The target is a type II toxin-antitoxin system HicA family toxin from Alphaproteobacteria.

Target sequence: MTQIEKLYARLVKNRAAMRFADFERILKSFGFTLDRINGSHHIYKHPTVPRRLSIQPRGGQAKPYQIDQFLDMVEEFGLEMKK

Starting minibinder sequence: HLRRRVDRMVADFDAELLRLDLDDEDAPLKVHRAIVASMRNIKELLGRNGADDPATIRATRRRAKRIKRRIMKAYRKRQRERRREQRHQ

The predicted pose of the binder on its target:
């Protein structure tokens, strides 16, 4: 299992202590691209998702609420990692 | 015909989750992956038939979410029971 696959599995099982940069790497591995930065918010888009995902760090960490938003999108739209 | 196929796919997803081992620490990951796969397959089927509008996708997701909530509730209940069983009296 690749490093990014291991990070994703950890994200799903236990959302604690995920570095913001690692969360961004997971998003990009699913095909999300940065749309714009608005203050501390990084606004991501995905071609098959009709809404944006806004994420921001808290002390260098990803916020559990925003991780949940991402996982909900993955489930709703059947998203998969890029090959 | 299309609705019947979607209903079958959701029923298959439900049946898969009913067979999960709730003592498996990976159960949350398996539930998540099962939903992702089911929704991907349903979305593909709907797309081939011109029926993958956002409202239809949301309705199908709502059905899947109800199943997920039931299974995750059972999982969490089982984890509480396991913790109590492991404590000495």
């Amino acid at each position: 299992m690749t490093q990014i696959e291991k990070l994703y599995a950890r994200l799903v099982k236990n959302r604690a202590a995920m570095r913001f940069a690692d969360f961004e790497r997971i998003l990009k591995s699913f095909g999300f691209t940065l749309d714009r930065i608005n203050g501390s918010h990084h606004i991501y888009k995905h071609p098959t998702v009709p809404r944006r995902l806004s994420i921001q760090p808290r002390g260098g960490q990803a916020k559990p609420y925003q991780i949940d938003q991402f996982l909900d999108m993955v489930e709703e739209f059947g998203l998969e990692m890029k090959k | 015909h299309l609705r019947r196929r979607v209903d079958r796919m959701v029923a298959d997803f439900d049946a898969e989750l009913l067979r999960l081992d709730l003592d498996d620490e990976d159960a949350p990951l398996k539930v998540h992956r099962a939903i992702v796969a089911s929704m991907r397959n349903i979305k593909e089927l709907l797309g081939r038939n011109g029926a993958d509008d956002p409202a239809t996708i949301r309705a199908t997701r709502r059905r899947a979410k109800r199943i997920k909530r039931r299974i995750m509730k059972a999982y969490r209940k089982r984890q509480r029971e396991r913790r109590r069983e492991q404590r000495h009296q």

All structures and binding effects described here are computed by a model, not measured.

The first mutant carries Arg40Lys in the binder's second helix, where Arg40 forms a salt bridge with the target's Glu80 and a hydrogen bond to its Gly78 backbone. The prediction is that this is probably a neutral change, and the starting design stays. Lysine loses the hydrogen bond but keeps the salt bridge, while binder Lys43 gains a hydrogen bond to the target's Glu76 backbone. Either positive side chain seems adequate.

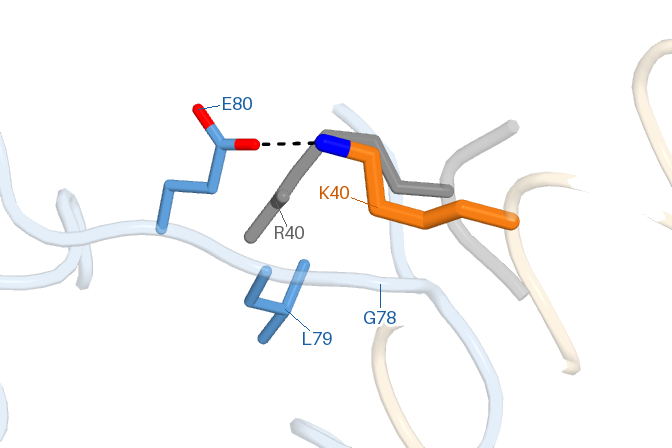
Arg40Lys beside target Gly78, Leu79 and Glu80, with the old side chain gray, the new one orange and target residues blue. Throughout, dashed lines are the polar contacts of just the one model drawn; the text goes by what most predictions agree on, which may be fewer bonds.

Leu29Ile, in the same helix, changes a residue lying against the target's Ala9, Val12 and Lys13. Given this mutation, the mutant is expected to fall short of the best design so far in binding. Isoleucine touches target Tyr8, Ala9 and Val12 but leaves Lys13, which also loses its salt bridge to binder Asp26. Branching close to the backbone may fit this patch less well.

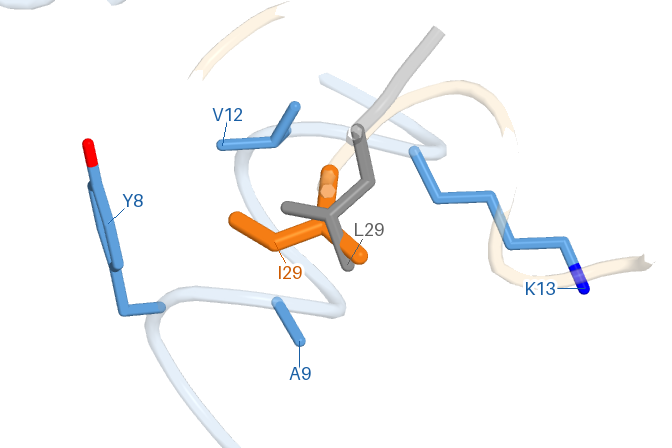
Leu29Ile with target Tyr8, Ala9, Val12 and Lys13.

Ile35Lys puts a charge on the second helix where isoleucine rests on the target's Glu75. The bottom line is much poorer predicted binding. Lysine forms a salt bridge with Glu75, but binder His32 loses contact with target Leu71, and binder Arg61 loses its salt bridge to target Asp72. The new pairing may disturb neighbors already gathered around Glu75.

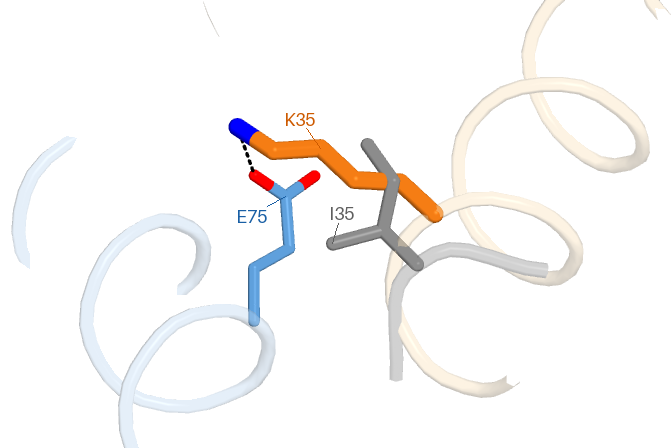
Ile35Lys beside target Glu75.

His32Trp enlarges a second-helix residue that hydrogen-bonds to the target's Tyr8 and Glu75 and nestles against its Val12, Leu71 and Val74. By the model's account, this is probably a far worse binder. Tryptophan touches Tyr8, Val74 and Glu75 without the hydrogen bonds, and the binder shifts, carrying its Leu29 over to target Met1 and Glu5. The double ring appears too large for the site.

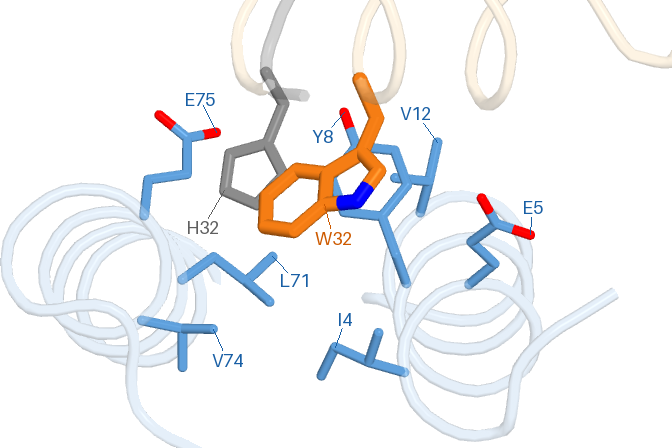
His32Trp among target residues including Tyr8, Val12, Leu71, Val74 and Glu75.

His32Tyr offers a phenol in place of the histidine linking target Tyr8 and Glu75. With this mutation, binding is expected to fall far below that of the best design so far. The model finds no reliable placement for the binder, so new contacts cannot be assigned. Tyrosine can hydrogen-bond, but perhaps reaches too far to use histidine's partners.

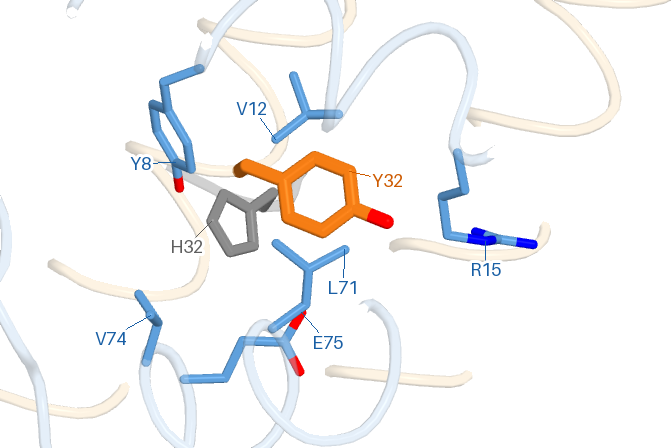
His32Tyr with target Tyr8, Val12, Arg15, Leu71, Val74 and Glu75.

Leu29Gln brings a polar amide to the spot where leucine meets target Ala9, Val12 and Lys13. The upshot is poorer predicted binding. Glutamine stays against Ala9 and Val12 and hydrogen-bonds to the Ala9 backbone, but leaves Lys13, whose salt bridge passes from binder Asp26 to Glu25. As with isoleucine, the rearrangement around Lys13 may be the cost.

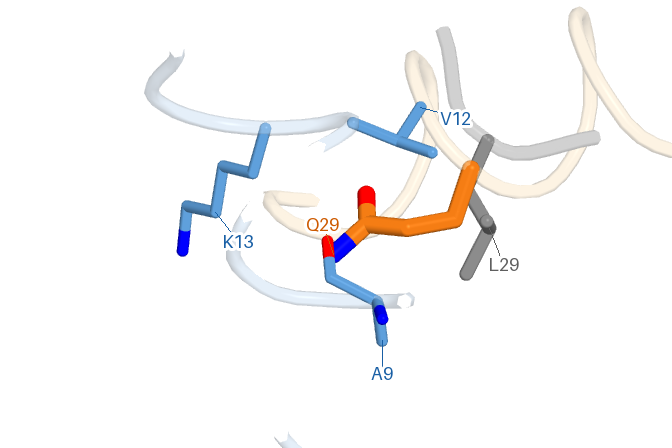
Leu29Gln near target Ala9, Val12 and Lys13.

Arg33Leu replaces a second-helix arginine that has no consistent contact with the target. The model marks it as probably a better binder, and it becomes the best design so far. Leucine only grazes target Tyr8, while binder Arg40 gains a hydrogen bond to the target's Leu79 backbone and binder Lys43 meets target Phe77. A nonpolar, helix-friendly residue here may help the whole helix settle.

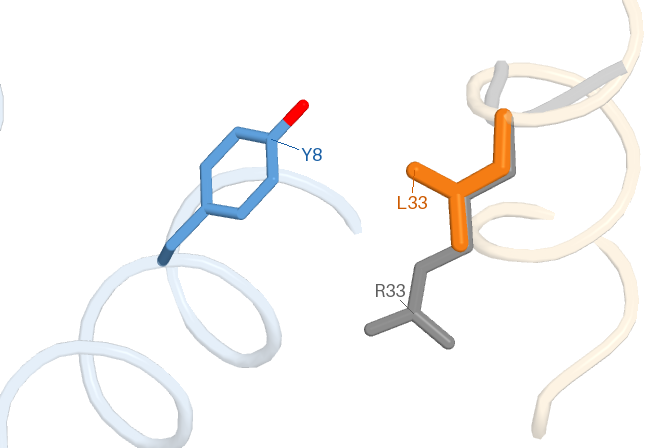
Arg33Leu beside target Tyr8.

With Leu33 carried forward, His32Val shrinks the side chain that touches target Tyr8, Val12, Leu71, Val74 and Glu75. Given this change, the mutant is expected to bind far less well than the best design so far. Valine reaches only Val12, and binder Asp26 and Leu29 lose contacts too. A short nonpolar group apparently leaves the site underfilled, and it cannot supply the hydrogen bonds.

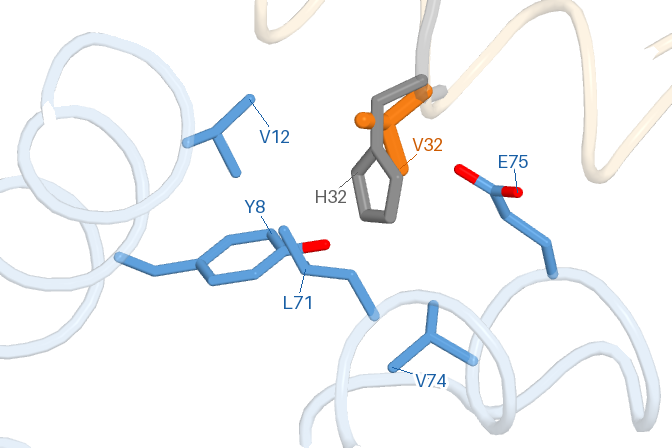
His32Val with target Tyr8, Val12, Leu71, Val74 and Glu75.

Leu18Thr alters the binder's first helix at a position with no lasting target contact. On balance, predicted binding is essentially unaffected, and Leu18 stays. Threonine does not engage the target either, which probably explains the indifference.

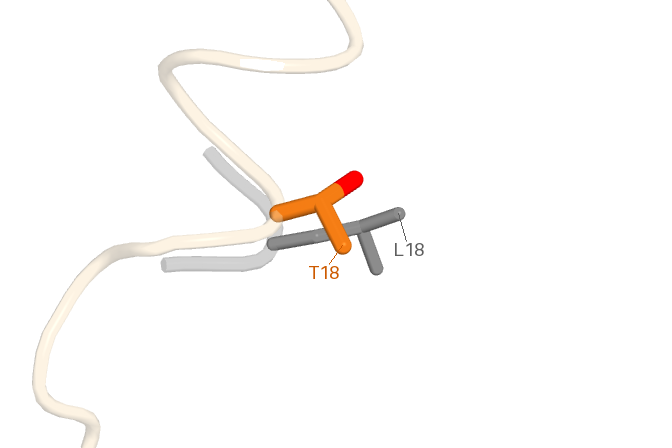
Leu18Thr, with no target residue close enough to be drawn.

His32Tyr is now made alongside Leu33, again replacing the hydrogen-bond partner of target Tyr8 and Glu75. The computed verdict is that this is probably a much worse binder. Once more no trustworthy pose emerges, suggesting that the neighboring leucine does not make room for tyrosine.

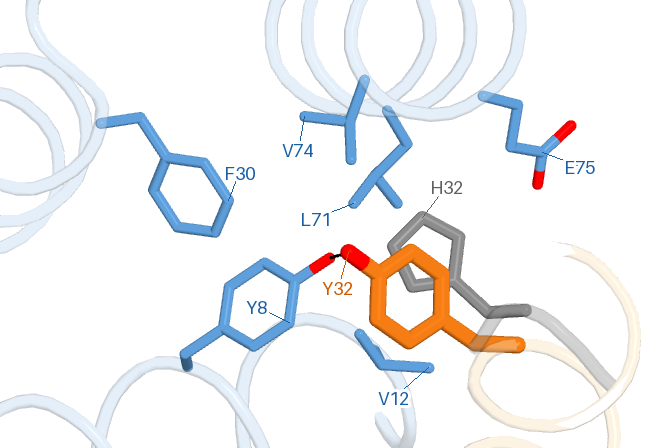
His32Tyr with target Tyr8, Val12, Phe30, Leu71, Val74 and Glu75.

Pro28Trp places a large aromatic group early in the second helix, where proline just brushes target Val12 and Lys13. This mutant is expected to trail the best design so far in binding. Tryptophan leans on Val12 and nothing is lost elsewhere, so the contacts do not explain the decline.

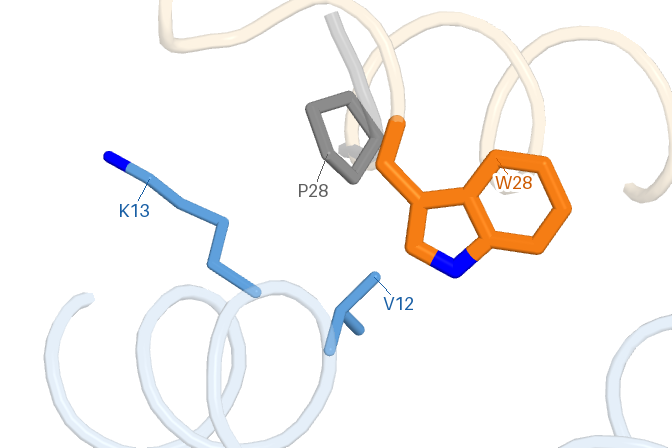
Pro28Trp near target Val12 and Lys13.

His32Ser substitutes a small hydroxyl-bearing side chain for the ring held between target Tyr8 and Glu75. The net result is far weaker predicted binding. Serine keeps the hydrogen bond to Tyr8 and touches target Val12, but loses Leu71, Val74 and Glu75, and other contacts along the helix rearrange. Taken together, the mutants at this position suggest that histidine's size and its hydrogen bonding both matter.

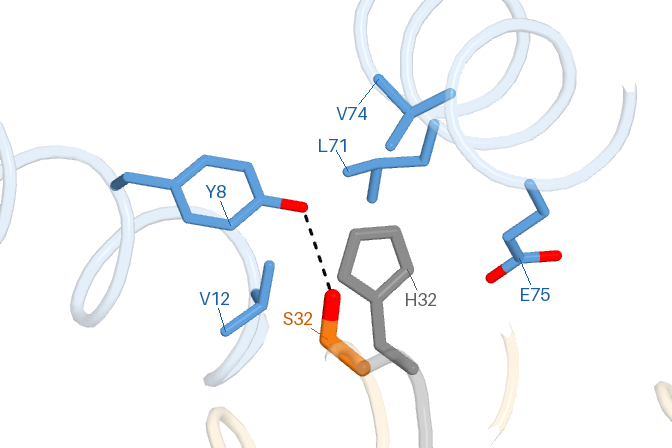
His32Ser among target Tyr8, Val12, Leu71, Val74 and Glu75.

Ile35Thr makes the residue resting on target Glu75 smaller and more polar. In the model it is probably a neutral change, and it is not kept. Threonine still touches Glu75, and binder Met39 picks up contact with target Glu76. Unlike lysine, a compact, uncharged side chain seems to leave the surrounding interactions intact.

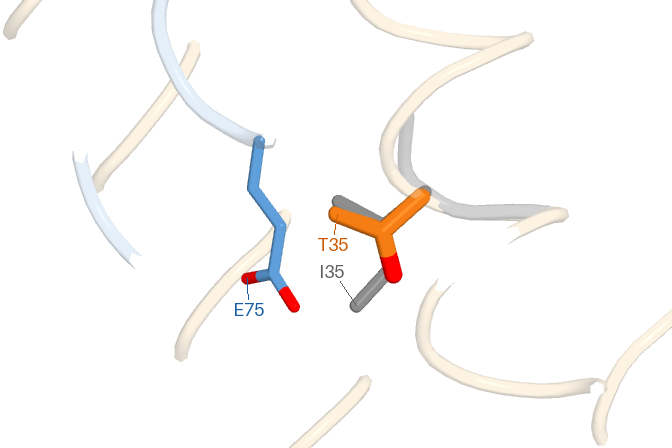
Ile35Thr beside target Glu75.

Phe13Leu trims a first-helix residue that makes no regular contact with the target. Given this mutation, the mutant is expected to surpass the best design so far in binding, and it takes over that place. Leucine has no steady target contact either, but binder Met39 and Arg61 gain packing against target Glu76 and Glu75, respectively. The effect is presumably indirect, perhaps through how the binder's helices fit together.

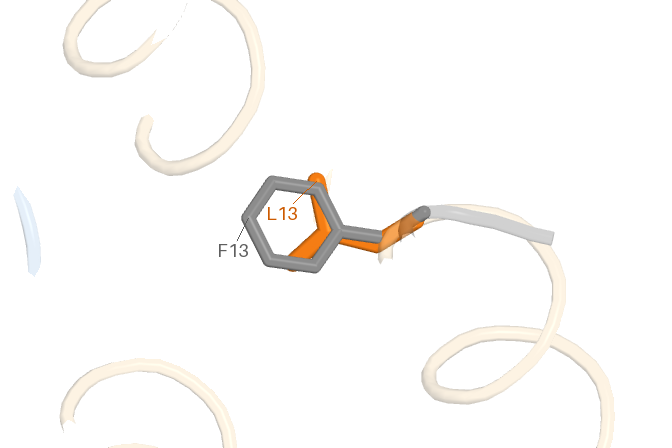
Phe13Leu, with no target residue near enough to show.

On the design carrying Leu13 and Leu33, Leu29Pro replaces the side chain covering target Ala9, Val12 and Lys13. The bottom line is a large loss of predicted binding. No dependable complex is obtained. Proline lacks a backbone amide hydrogen and, directly after binder Pro28, may distort this end of the helix while also removing leucine's reach.

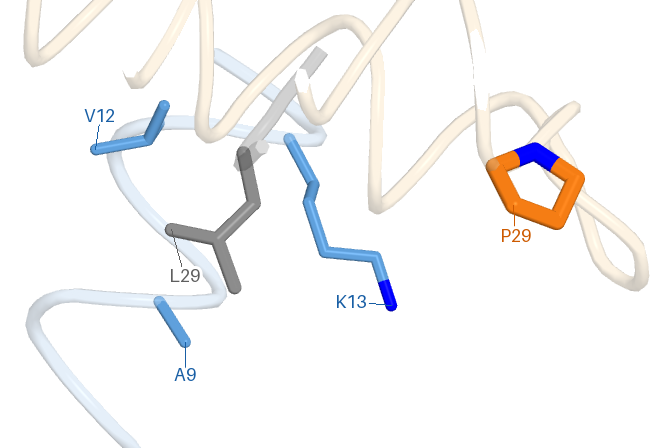
Leu29Pro laid onto the earlier design's pose, with target Ala9, Val12 and Lys13.

Leu29Phe presents an aromatic ring to leucine's target partners, Ala9, Val12 and Lys13. The prediction reads as probably neutral, so Leu29 remains. Phenylalanine keeps those contacts and adds target Tyr8. Unlike isoleucine and glutamine, it preserves the arrangement at Lys13, which may be why it is tolerated.

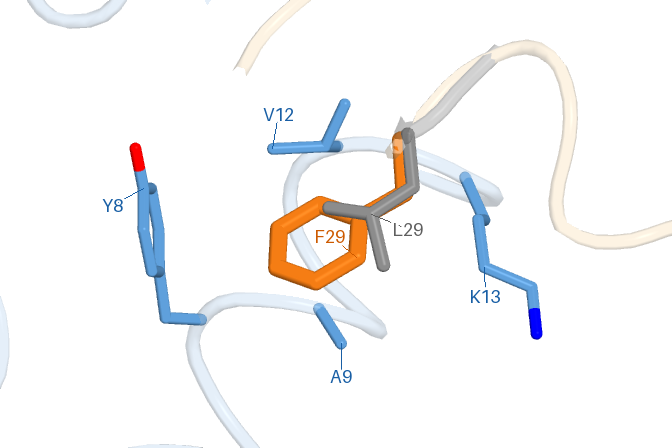
Leu29Phe with target Tyr8, Ala9, Val12 and Lys13.

Pro28Ile exchanges a binder proline that now only skims target Val12. The mutant is expected to roughly equal the best design so far in binding, and it is not carried forward. Isoleucine sits more firmly on Val12, but as with tryptophan, that contact seems to bring no benefit by itself.

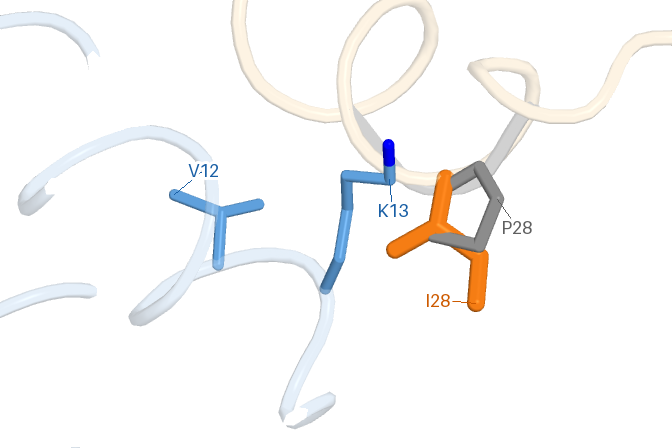
Pro28Ile near target Val12 and Lys13.

The best design overall is Phe13Leu+Arg33Leu. It is predicted to bind far better than the starting design, and its interface is modelled with confidence.

Final sequence: HLRRRVDRMVADLDAELLRLDLDDEDAPLKVHLAIVASMRNIKELLGRNGADDPATIRATRRRAKRIKRRIMKAYRKRQRERRREQRHQ

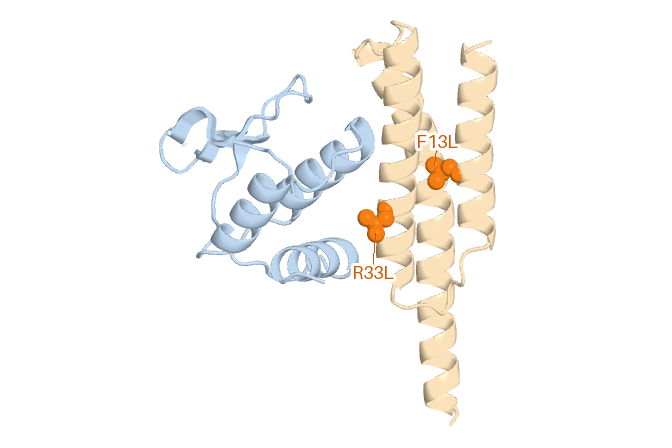
The final complex, with the target pale blue, the binder pale orange and the side chains changed by Phe13Leu+Arg33Leu as orange spheres.

For this target, the predictions favor an interface carried by the binder's second helix and centered on His32, which hydrogen-bonds to target Tyr8 and Glu75 while fitting against Val12, Leu71 and Val74. Binder position 29 suits leucine or phenylalanine, hydrophobic residues that span target Ala9, Val12 and Lys13 and leave binder Asp26 paired with that lysine. Position 35 accepts uncharged isoleucine or threonine, and position 40 accepts arginine or lysine opposite target Glu80. Leucine is preferred to arginine at position 33, beside target Tyr8, and to phenylalanine at position 13, outside the interface.

The binder's Val36, Met39, Lys43 and Ile57 add packing along the target's stretch from Val74 to Gly78. From the third helix, Arg61 pairs with target Asp72 and Glu75, and Lys68 with Glu75. None of these binder positions is varied here, so their preferences remain open.

The predictions argue against tryptophan, tyrosine, valine or serine at binder position 32, against isoleucine, glutamine and especially proline at 29, and against lysine at 35 and tryptophan at 28. They also suggest weighing any new salt bridge or hydrogen bond against the contacts lost around it.